# A nanobody against a bacterial plasmid stabilization system protein

Our target was a bacterial plasmid stabilization system protein: MAKVVWTGPALKDLEVIVRYIAMDSPRYAERFSKRLVQAPRVLKEYPSLGRVVPEYEMPNLRELIHGAYRIIYEIRQDTCYIEAIIHASRDLMMHYKPGQWDVTE

The starting nanobody, numbered sequentially along its chain, was: QVQLQESGGGLVQAGGSLRLSCTTSGFLIGLSVLSWFRQAPGEEREFVGAINGIEETIDYADSVKGRFTISRDNAKNTFYLQMNSLKTEDTAVYYCAKARDAIGIRNPSSQAYWGQGTQVTVSS

This is the structural model for those sequences.
């Protein structure tokens, strides 16, 4: 099975999104956040399940769609790194730049 | 601004118990990876245990497994280290920390924020 690991930028994205939703509906924010953090678990068995991110055409840079959100991940060896979460209406290339290898930032 | 503050340290006899608290602010404790580390004089910070709010898992160093328990109270923005069956080798300054990411959480260099530390002294 592959590992699924959350990077710092993705954790920050998650927190921002959850706080934003909670301003309008705390109950929905809680339920939605659980689904968001659970969605990448399928990648343990199926790391290539997500489609290639169309903005960059990099074979190992992929995404899962969950509701209106894109979960951006990169496959490196036997590990899927969750690198960003962004609302589908937003410009991914303004928010996230691939090619960063330091996931400890 | 992210803040962590430890409390609950002190002097305790071997075989005794002590509960440390880490009060937090500036982040969502339930969606974070939070750890306890300890440092004896002249040594590097040593991993004690972590709670991963993303995976809903708890991990412990082998040296404390079965004796220490990590828990959290999201409503109070606090997480805890319950230390039972304390030994003199548990004497150290204990730190709580917030990980930068969920990678290499046992490594002190992977932590983005630290508390100030609380002294635990176990006498024989």
């Amino acid at each position: 099975m592959a590992k699924v690991v959350w990077t710092g930028p993705a954790l920050k994205d998650l927190e921002v999104i959850v706080r934003y939703i909670a301003m309008d509906s705390p109950r929905y924010a809680e339920r939605f956040s659980k689904r968001l953090v659970q969605a990448p678990r399928v990648l343990k068995e199926y790391p290539s399940l997500g489609r290639v991110v169309p903005e960059y055409e990099m074979p190992n840079l992929r995404e899962l769609i969950h509701g209106a959100y894109r979960i951006i991940y990169e496959i490196r060896q036997d590990t899927c790194y969750i690198e960003a979460i962004i609302h589908a209406s937003r410009d991914l290339m303004m928010h996230y730049k691939p090619g960063q290898w330091d996931v400890t930032e | 601004q992210v803040q962590l503050q430890e409390s609950g340290g002190g002097l305790v006899q071997a075989g005794g118990s002590l509960r440390l608290s880490c009060t937090t602010s500036g982040f969502l404790i339930g969606l974070s990876v939070l750890s306890w580390f300890r440092q004896a004089p002249g040594e590097e910070r040593e991993f004690v245990g972590a709670i991963n709010g993303i995976e809903e898992t708890i991990d412990y160093a082998d040296s404390v497994k079965g004796r220490f328990t990590i828990s959290r109270d999201n409503a109070k923005n606090t997480f805890y280290l319950q230390m039972n069956s304390l030994k003199t080798e548990d004497t150290a300054v204990y730190y709580c920390a917030k990980a930068r990411d969920a990678i290499g959480i046992r490594n002190p260099s992977s932590q983005a924020y630290w508390g100030q530390g609380t002294q635990v002294t176990v006498s024989s």

Every structure and outcome here came from computation, and no affinity was measured.

## CDR1 and its neighbouring loops

The first candidate, L28P/I103A, was predicted to weaken binding. Binder L28 had rested against target E15, V18 and R19, with a backbone hydrogen bond to E15, while binder I103 had covered target V5, Y81 and V103. No reliable complex emerged, but proline cannot donate a backbone hydrogen bond and alanine offers little packing surface, so either could have been responsible.

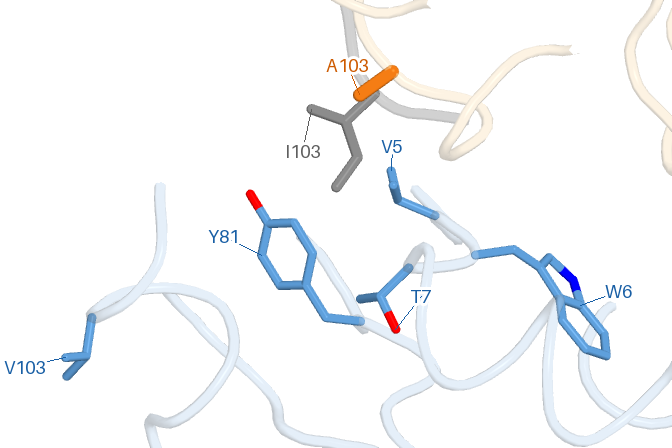
I103A is shown with the old side chain gray, the new one orange, and target V5, Y81, V103 and their neighbours blue. In every panel, a dashed line is a polar contact in that particular model; some don't hold up in repeat predictions, and the text doesn't count them.

Next came G26Q, which was predicted to impair binding. Binder G26 had only grazed target E15 and R19, yet the variant could not be placed with confidence. Contacts did not explain this; perhaps the loop relied on glycine's flexibility.

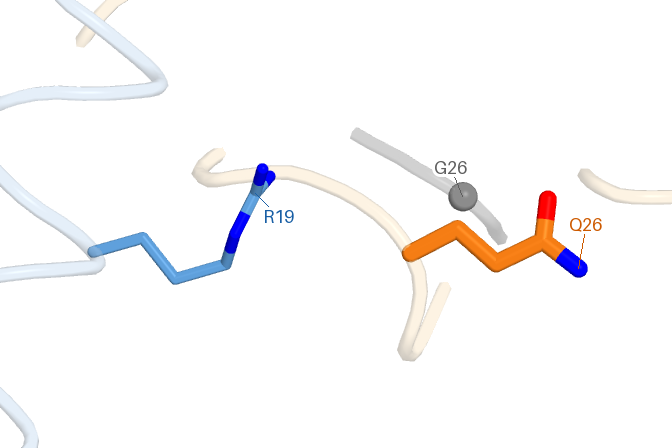
G26Q is shown beside target R19.

R100T/A102I was predicted to bind worse. In CDR3, R100 had brushed target G8 and L11, and A102 had shared a backbone hydrogen bond with target W6. Isoleucine might have crowded that pairing, but the new pose was too uncertain to tell.

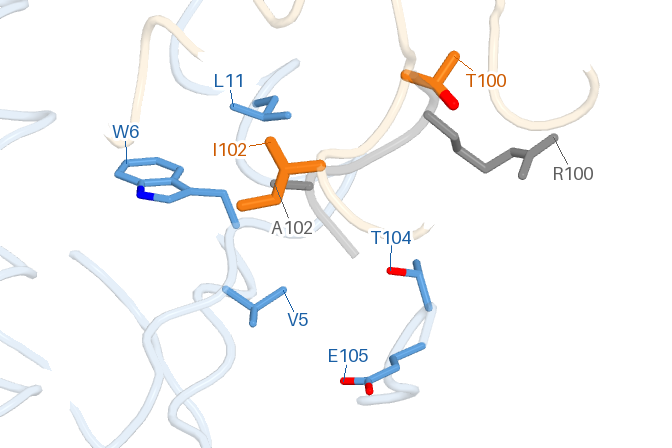
R100T/A102I appears among target V5, W6, L11, T104 and E105.

With I54W/D101V, the predicted effect was harmful. Binder I54, in CDR2, had nestled against target W6, L11 and V37, and binder D101 against target T7. Tryptophan may have been too large for that hydrophobic patch, though no dependable structure showed it.

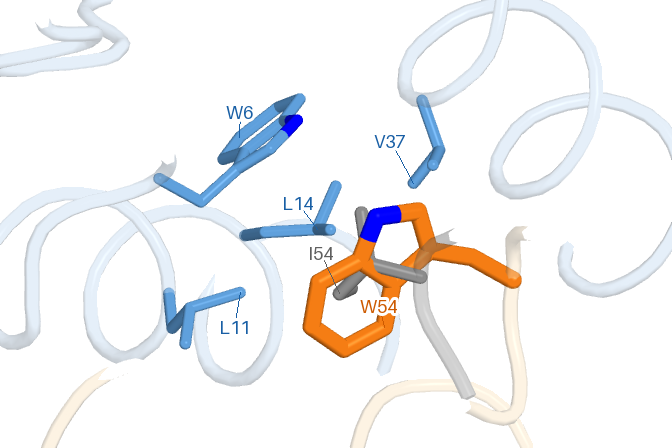
I54W is drawn with target W6, L11, L14 and V37.

L28Y/I103D was predicted to weaken binding and left the pose unresolved. A bulky ring replaced the leucine lying along target E15, V18 and R19, while a short acid replaced the isoleucine on target V5 and Y81. Either could have spoiled the fit.

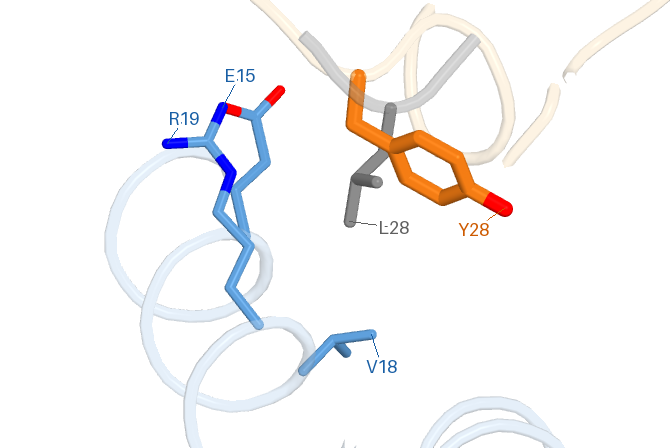
L28Y appears alongside target E15, V18 and R19.

G26W/L31Y was predicted to be harmful. Binder L31 had leaned on target L14, V18 and S33, whereas G26 had been peripheral. The two rings may have overfilled CDR1, but their placement remained uncertain.

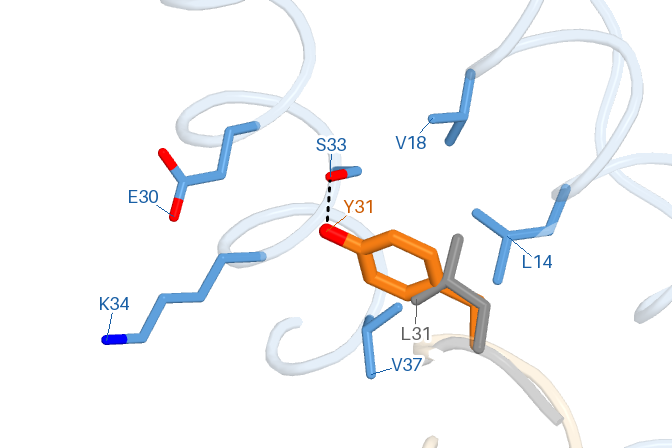
L31Y is shown with target residues including L14, V18 and S33.

The candidate carrying L28Y/R100S was predicted to bind worse, with no trustworthy pose. It altered both the leucine on target V18 and an arginine at the fringe of the site. Tyrosine at binder position 28 had now appeared in two poorer candidates, though never alone.

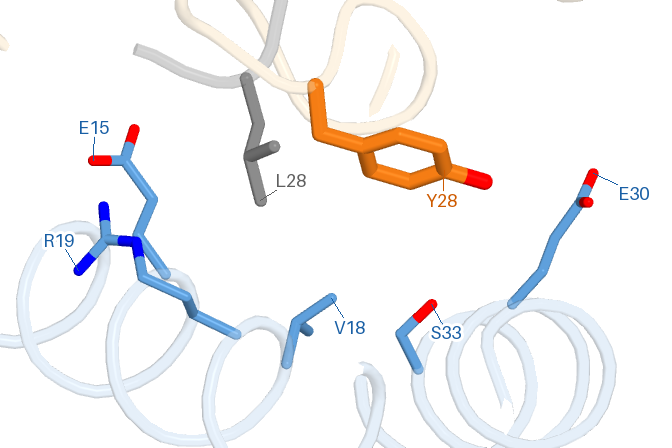
L28Y is drawn with target E15, V18, R19, E30 and S33.

F27K/A102M was predicted to impair binding. Binder F27 had hardly reached target E15 and R19, so its ring may have mainly supported CDR1. Methionine, meanwhile, added bulk beside the backbone pairing with target W6. Without a firm pose, both explanations stayed open.

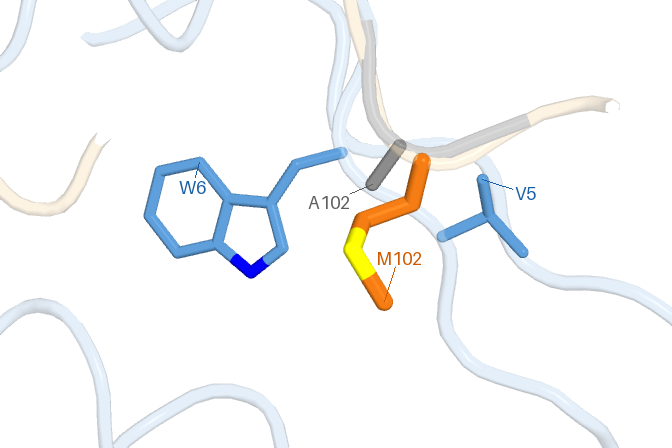
A102M is laid onto the earlier design's pose, beside target V5 and W6.

R100Y, on its own, was predicted to weaken binding, and gave no convincing complex. The arginine's faint contacts with target G8 and L11 did not account for this. Its charge, or its influence on CDR3's shape, may have mattered.

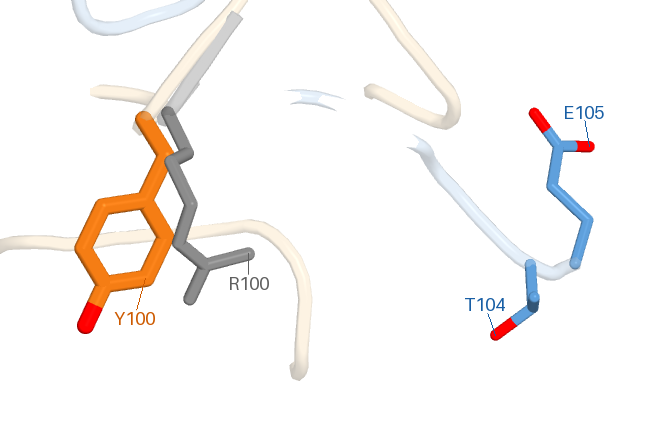
R100Y appears near target T104 and E105.

For F27Y/R100Y, the prediction was worse binding. Neither original residue had touched the target much, and the new contacts could not be established. Since R100Y had been unfavourable alone, we learned little about the added hydroxyl at binder position 27.

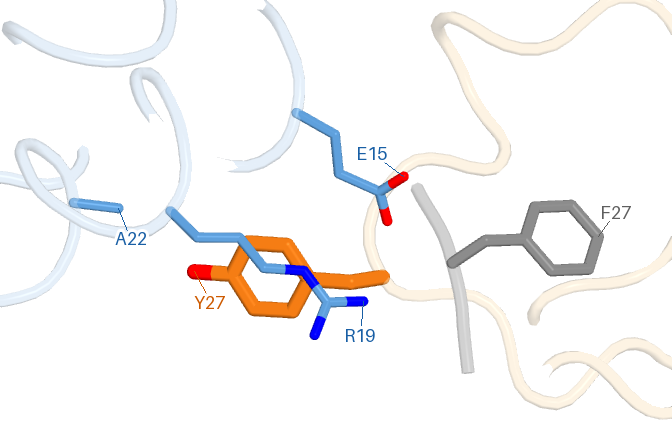
F27Y is overlaid on the earlier design's pose, near target E15, R19 and A22.

## CDR2 and target K44

G26Q/E55D was predicted to be harmful. Binder E55 had formed a salt bridge with target K44, and aspartate kept the charge with less reach. But the pose was indeterminate, and G26Q alone could have explained the loss.

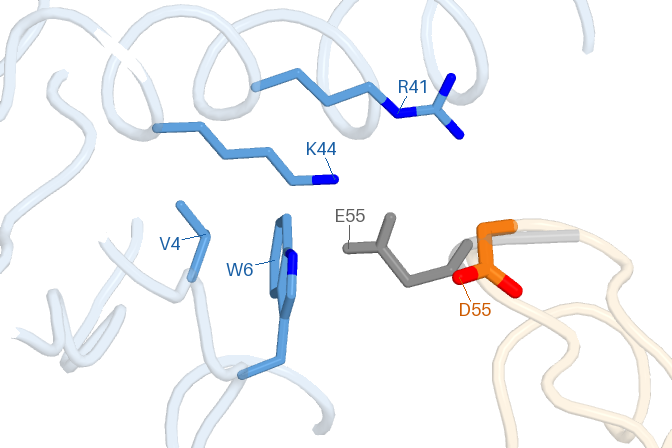
E55D is shown with target V4, W6, R41 and K44.

E55Q/R100K was predicted to bind worse and yielded no reliable arrangement. Glutamine removed the charge facing target K44, while lysine kept the charge at binder position 100 without arginine's broad guanidinium group. Either might have mattered. The starting sequence was still the working design.

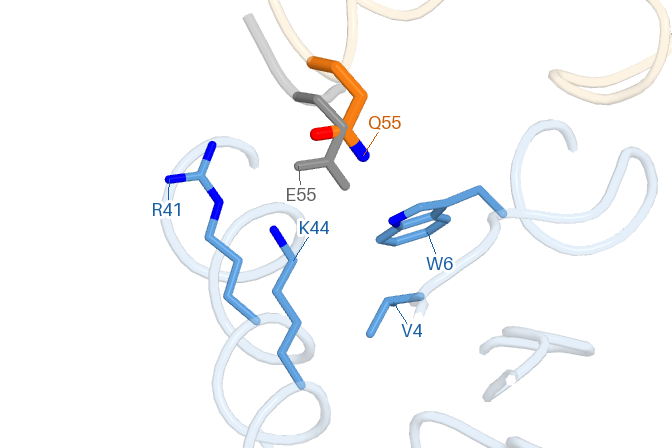
E55Q is drawn with target V4, W6, R41 and K44.

## The target's E15 helix and W6 strand

S32Y was predicted to strengthen binding. Binder S32, in CDR1, had made no lasting contact; tyrosine reached target L11 and E15, packing against both and hydrogen bonding to E15. Binder L31 traded target V18 for E15, and binder A102 lost its backbone bond to target W6. The gains apparently outweighed the losses, and Y32 entered the working design.

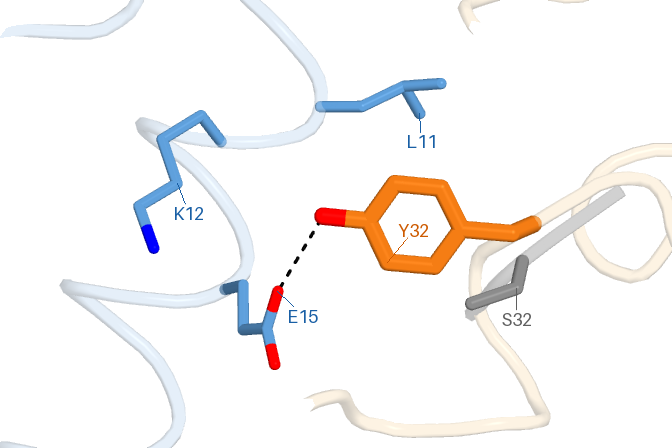
S32Y appears beside target L11, K12 and E15.

D101G/A102T was predicted to improve binding greatly. Binder G101 gave up the aspartate's packing against target T7. Binder T102, however, restored the backbone pairing with target W6, added a side-chain hydrogen bond to that backbone, and packed against the residue. A small hydroxyl-bearing side chain suits an exposed strand edge, and glycine may have let the loop settle there. Both changes were kept, their separate shares unknown.

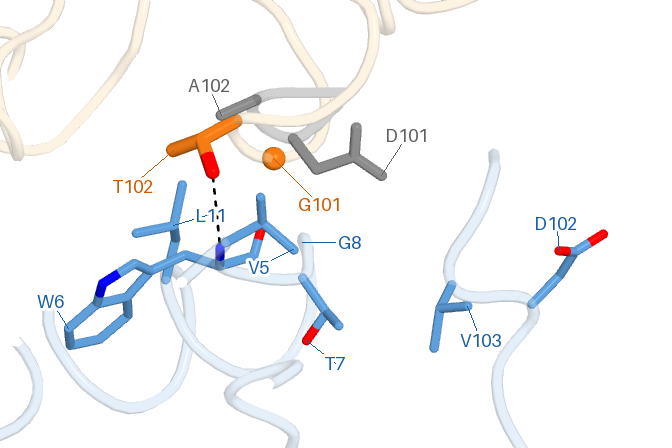
D101G/A102T is shown with target residues including W6, T7, G8 and L11.

L28I/I103E was predicted to bind better, and became the working design. Binder I28 kept the leucine's contacts with target E15, V18 and R19. Binder E103 still lay against target V5 and Y81, but now also hydrogen bonded to Y81. Glutamate plausibly offered both enough carbon chain for packing and a carboxylate within reach of the tyrosine.

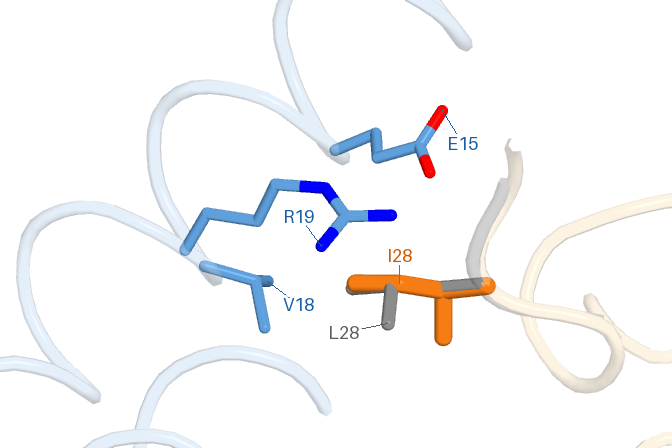
L28I is drawn against target E15, V18 and R19.

## CDR2 and CDR1 along the target's helices

I54T/E55L was predicted to weaken binding. Binder I54 had touched target W6, L11 and V37, with a backbone hydrogen bond to R41; threonine kept only V37. Binder E55 had by now bridged to both target R41 and K44, whereas leucine found no stable partner. Binder L31 also lost a regained contact with target V18. Reduced packing and lost charge pairing could both have contributed.

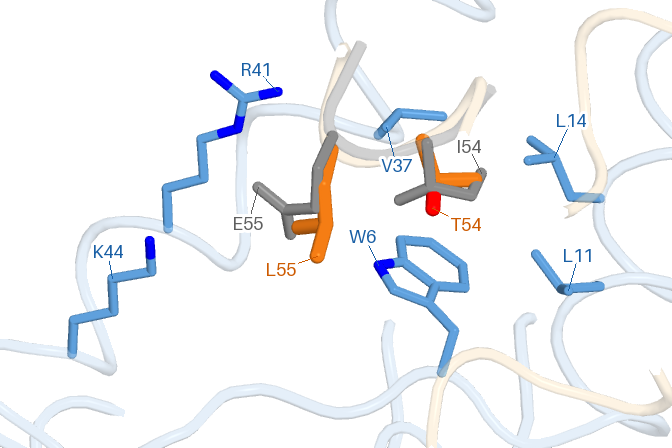
I54T/E55L appears among target W6, L11, L14, V37, R41 and K44.

F27W/L31E was predicted to bind far worse. Binder W27 remained marginal. Binder L31 had covered target L14, E15 and V18, but glutamate lay against target S33, K34 and V37, hydrogen bonding to S33. The pose shifted: binder I28 lost target E15 and R19, while binder R100 picked up target E105. An acid was probably ill suited to a hydrophobic spot beside E15, though the tryptophan could not be excluded.

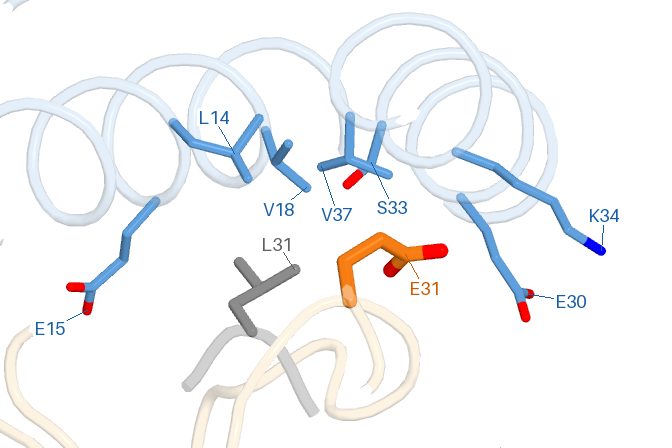
L31E is shown with target residues including L14, E15, V18, S33 and K34.

The reversion I28L was predicted to be harmless, leaving binding about the same. Both side chains made the same contacts with target E15, V18 and R19, and the working design kept I28. This suggested that the earlier gain from L28I/I103E had come mainly from the glutamate.

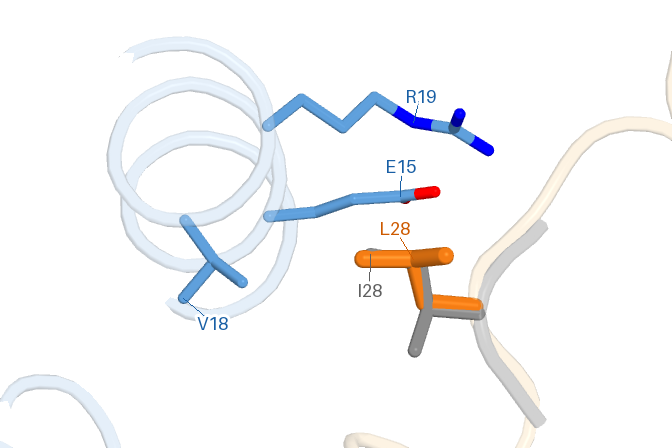
I28L appears alongside target E15, V18 and R19.

G26Y/I54V was predicted to impair binding severely. Binder Y26 only skimmed target E15 and R19. The shorter V54 retained target W6, V37 and the bond to R41, but lost L11. Binder I28 left target E15 and R19 for E30, binder L31 met target S33, and binder E56 bridged to target R41. These new contacts evidently did not compensate, and either change could have displaced CDR1.

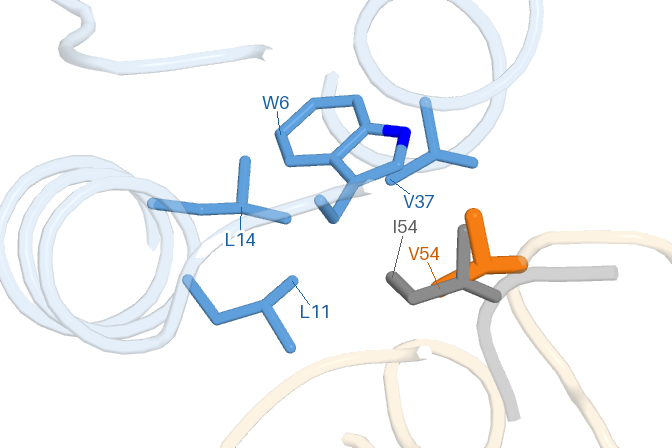
I54V is drawn with target W6, L11, L14 and V37.

## The whole interface

The best design carried L28I/S32Y/D101G/A102T/I103E and was predicted to bind far better than the start, with a confidently modelled interface: QVQLQESGGGLVQAGGSLRLSCTTSGFIIGLYVLSWFRQAPGEEREFVGAINGIEETIDYADSVKGRFTISRDNAKNTFYLQMNSLKTEDTAVYYCAKARGTEGIRNPSSQAYWGQGTQVTVSS

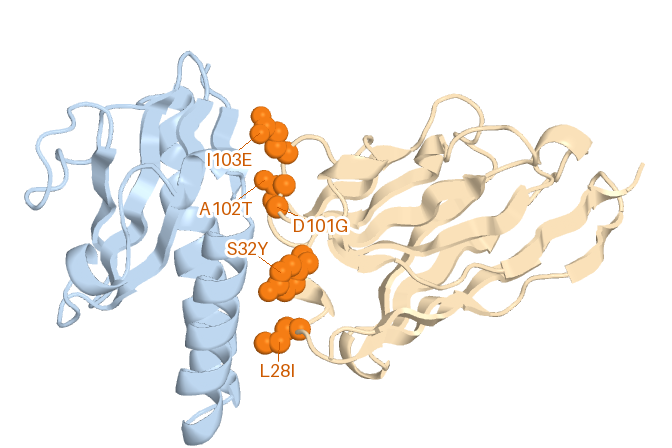
The final complex shows the target pale blue, the binder pale orange, and side chains differing from the start as orange spheres.

So what did this target want? Along its helix from L11 to R19, the predictions favoured leucine or isoleucine at binder position 28, leucine at 31, and a tyrosine at 32 able to hydrogen bond to target E15. In CDR2, they favoured isoleucine at 54 on the hydrophobic patch and glutamate at 55 opposite target R41 and K44. In CDR3, they favoured G101 together with T102 along target W6, and E103 reaching target Y81. Binder R100, which ended up against target T104, was best retained.

The predictions argued against replacing binder G26 or R100, however slight their initial contacts looked. More tentatively, because these changes came in pairs, they disfavoured replacing binder F27 or E55, proline or tyrosine at 28, an acid or ring at 31, a larger or smaller residue at 54, bulky hydrophobic residues at 102, and short side chains at 103.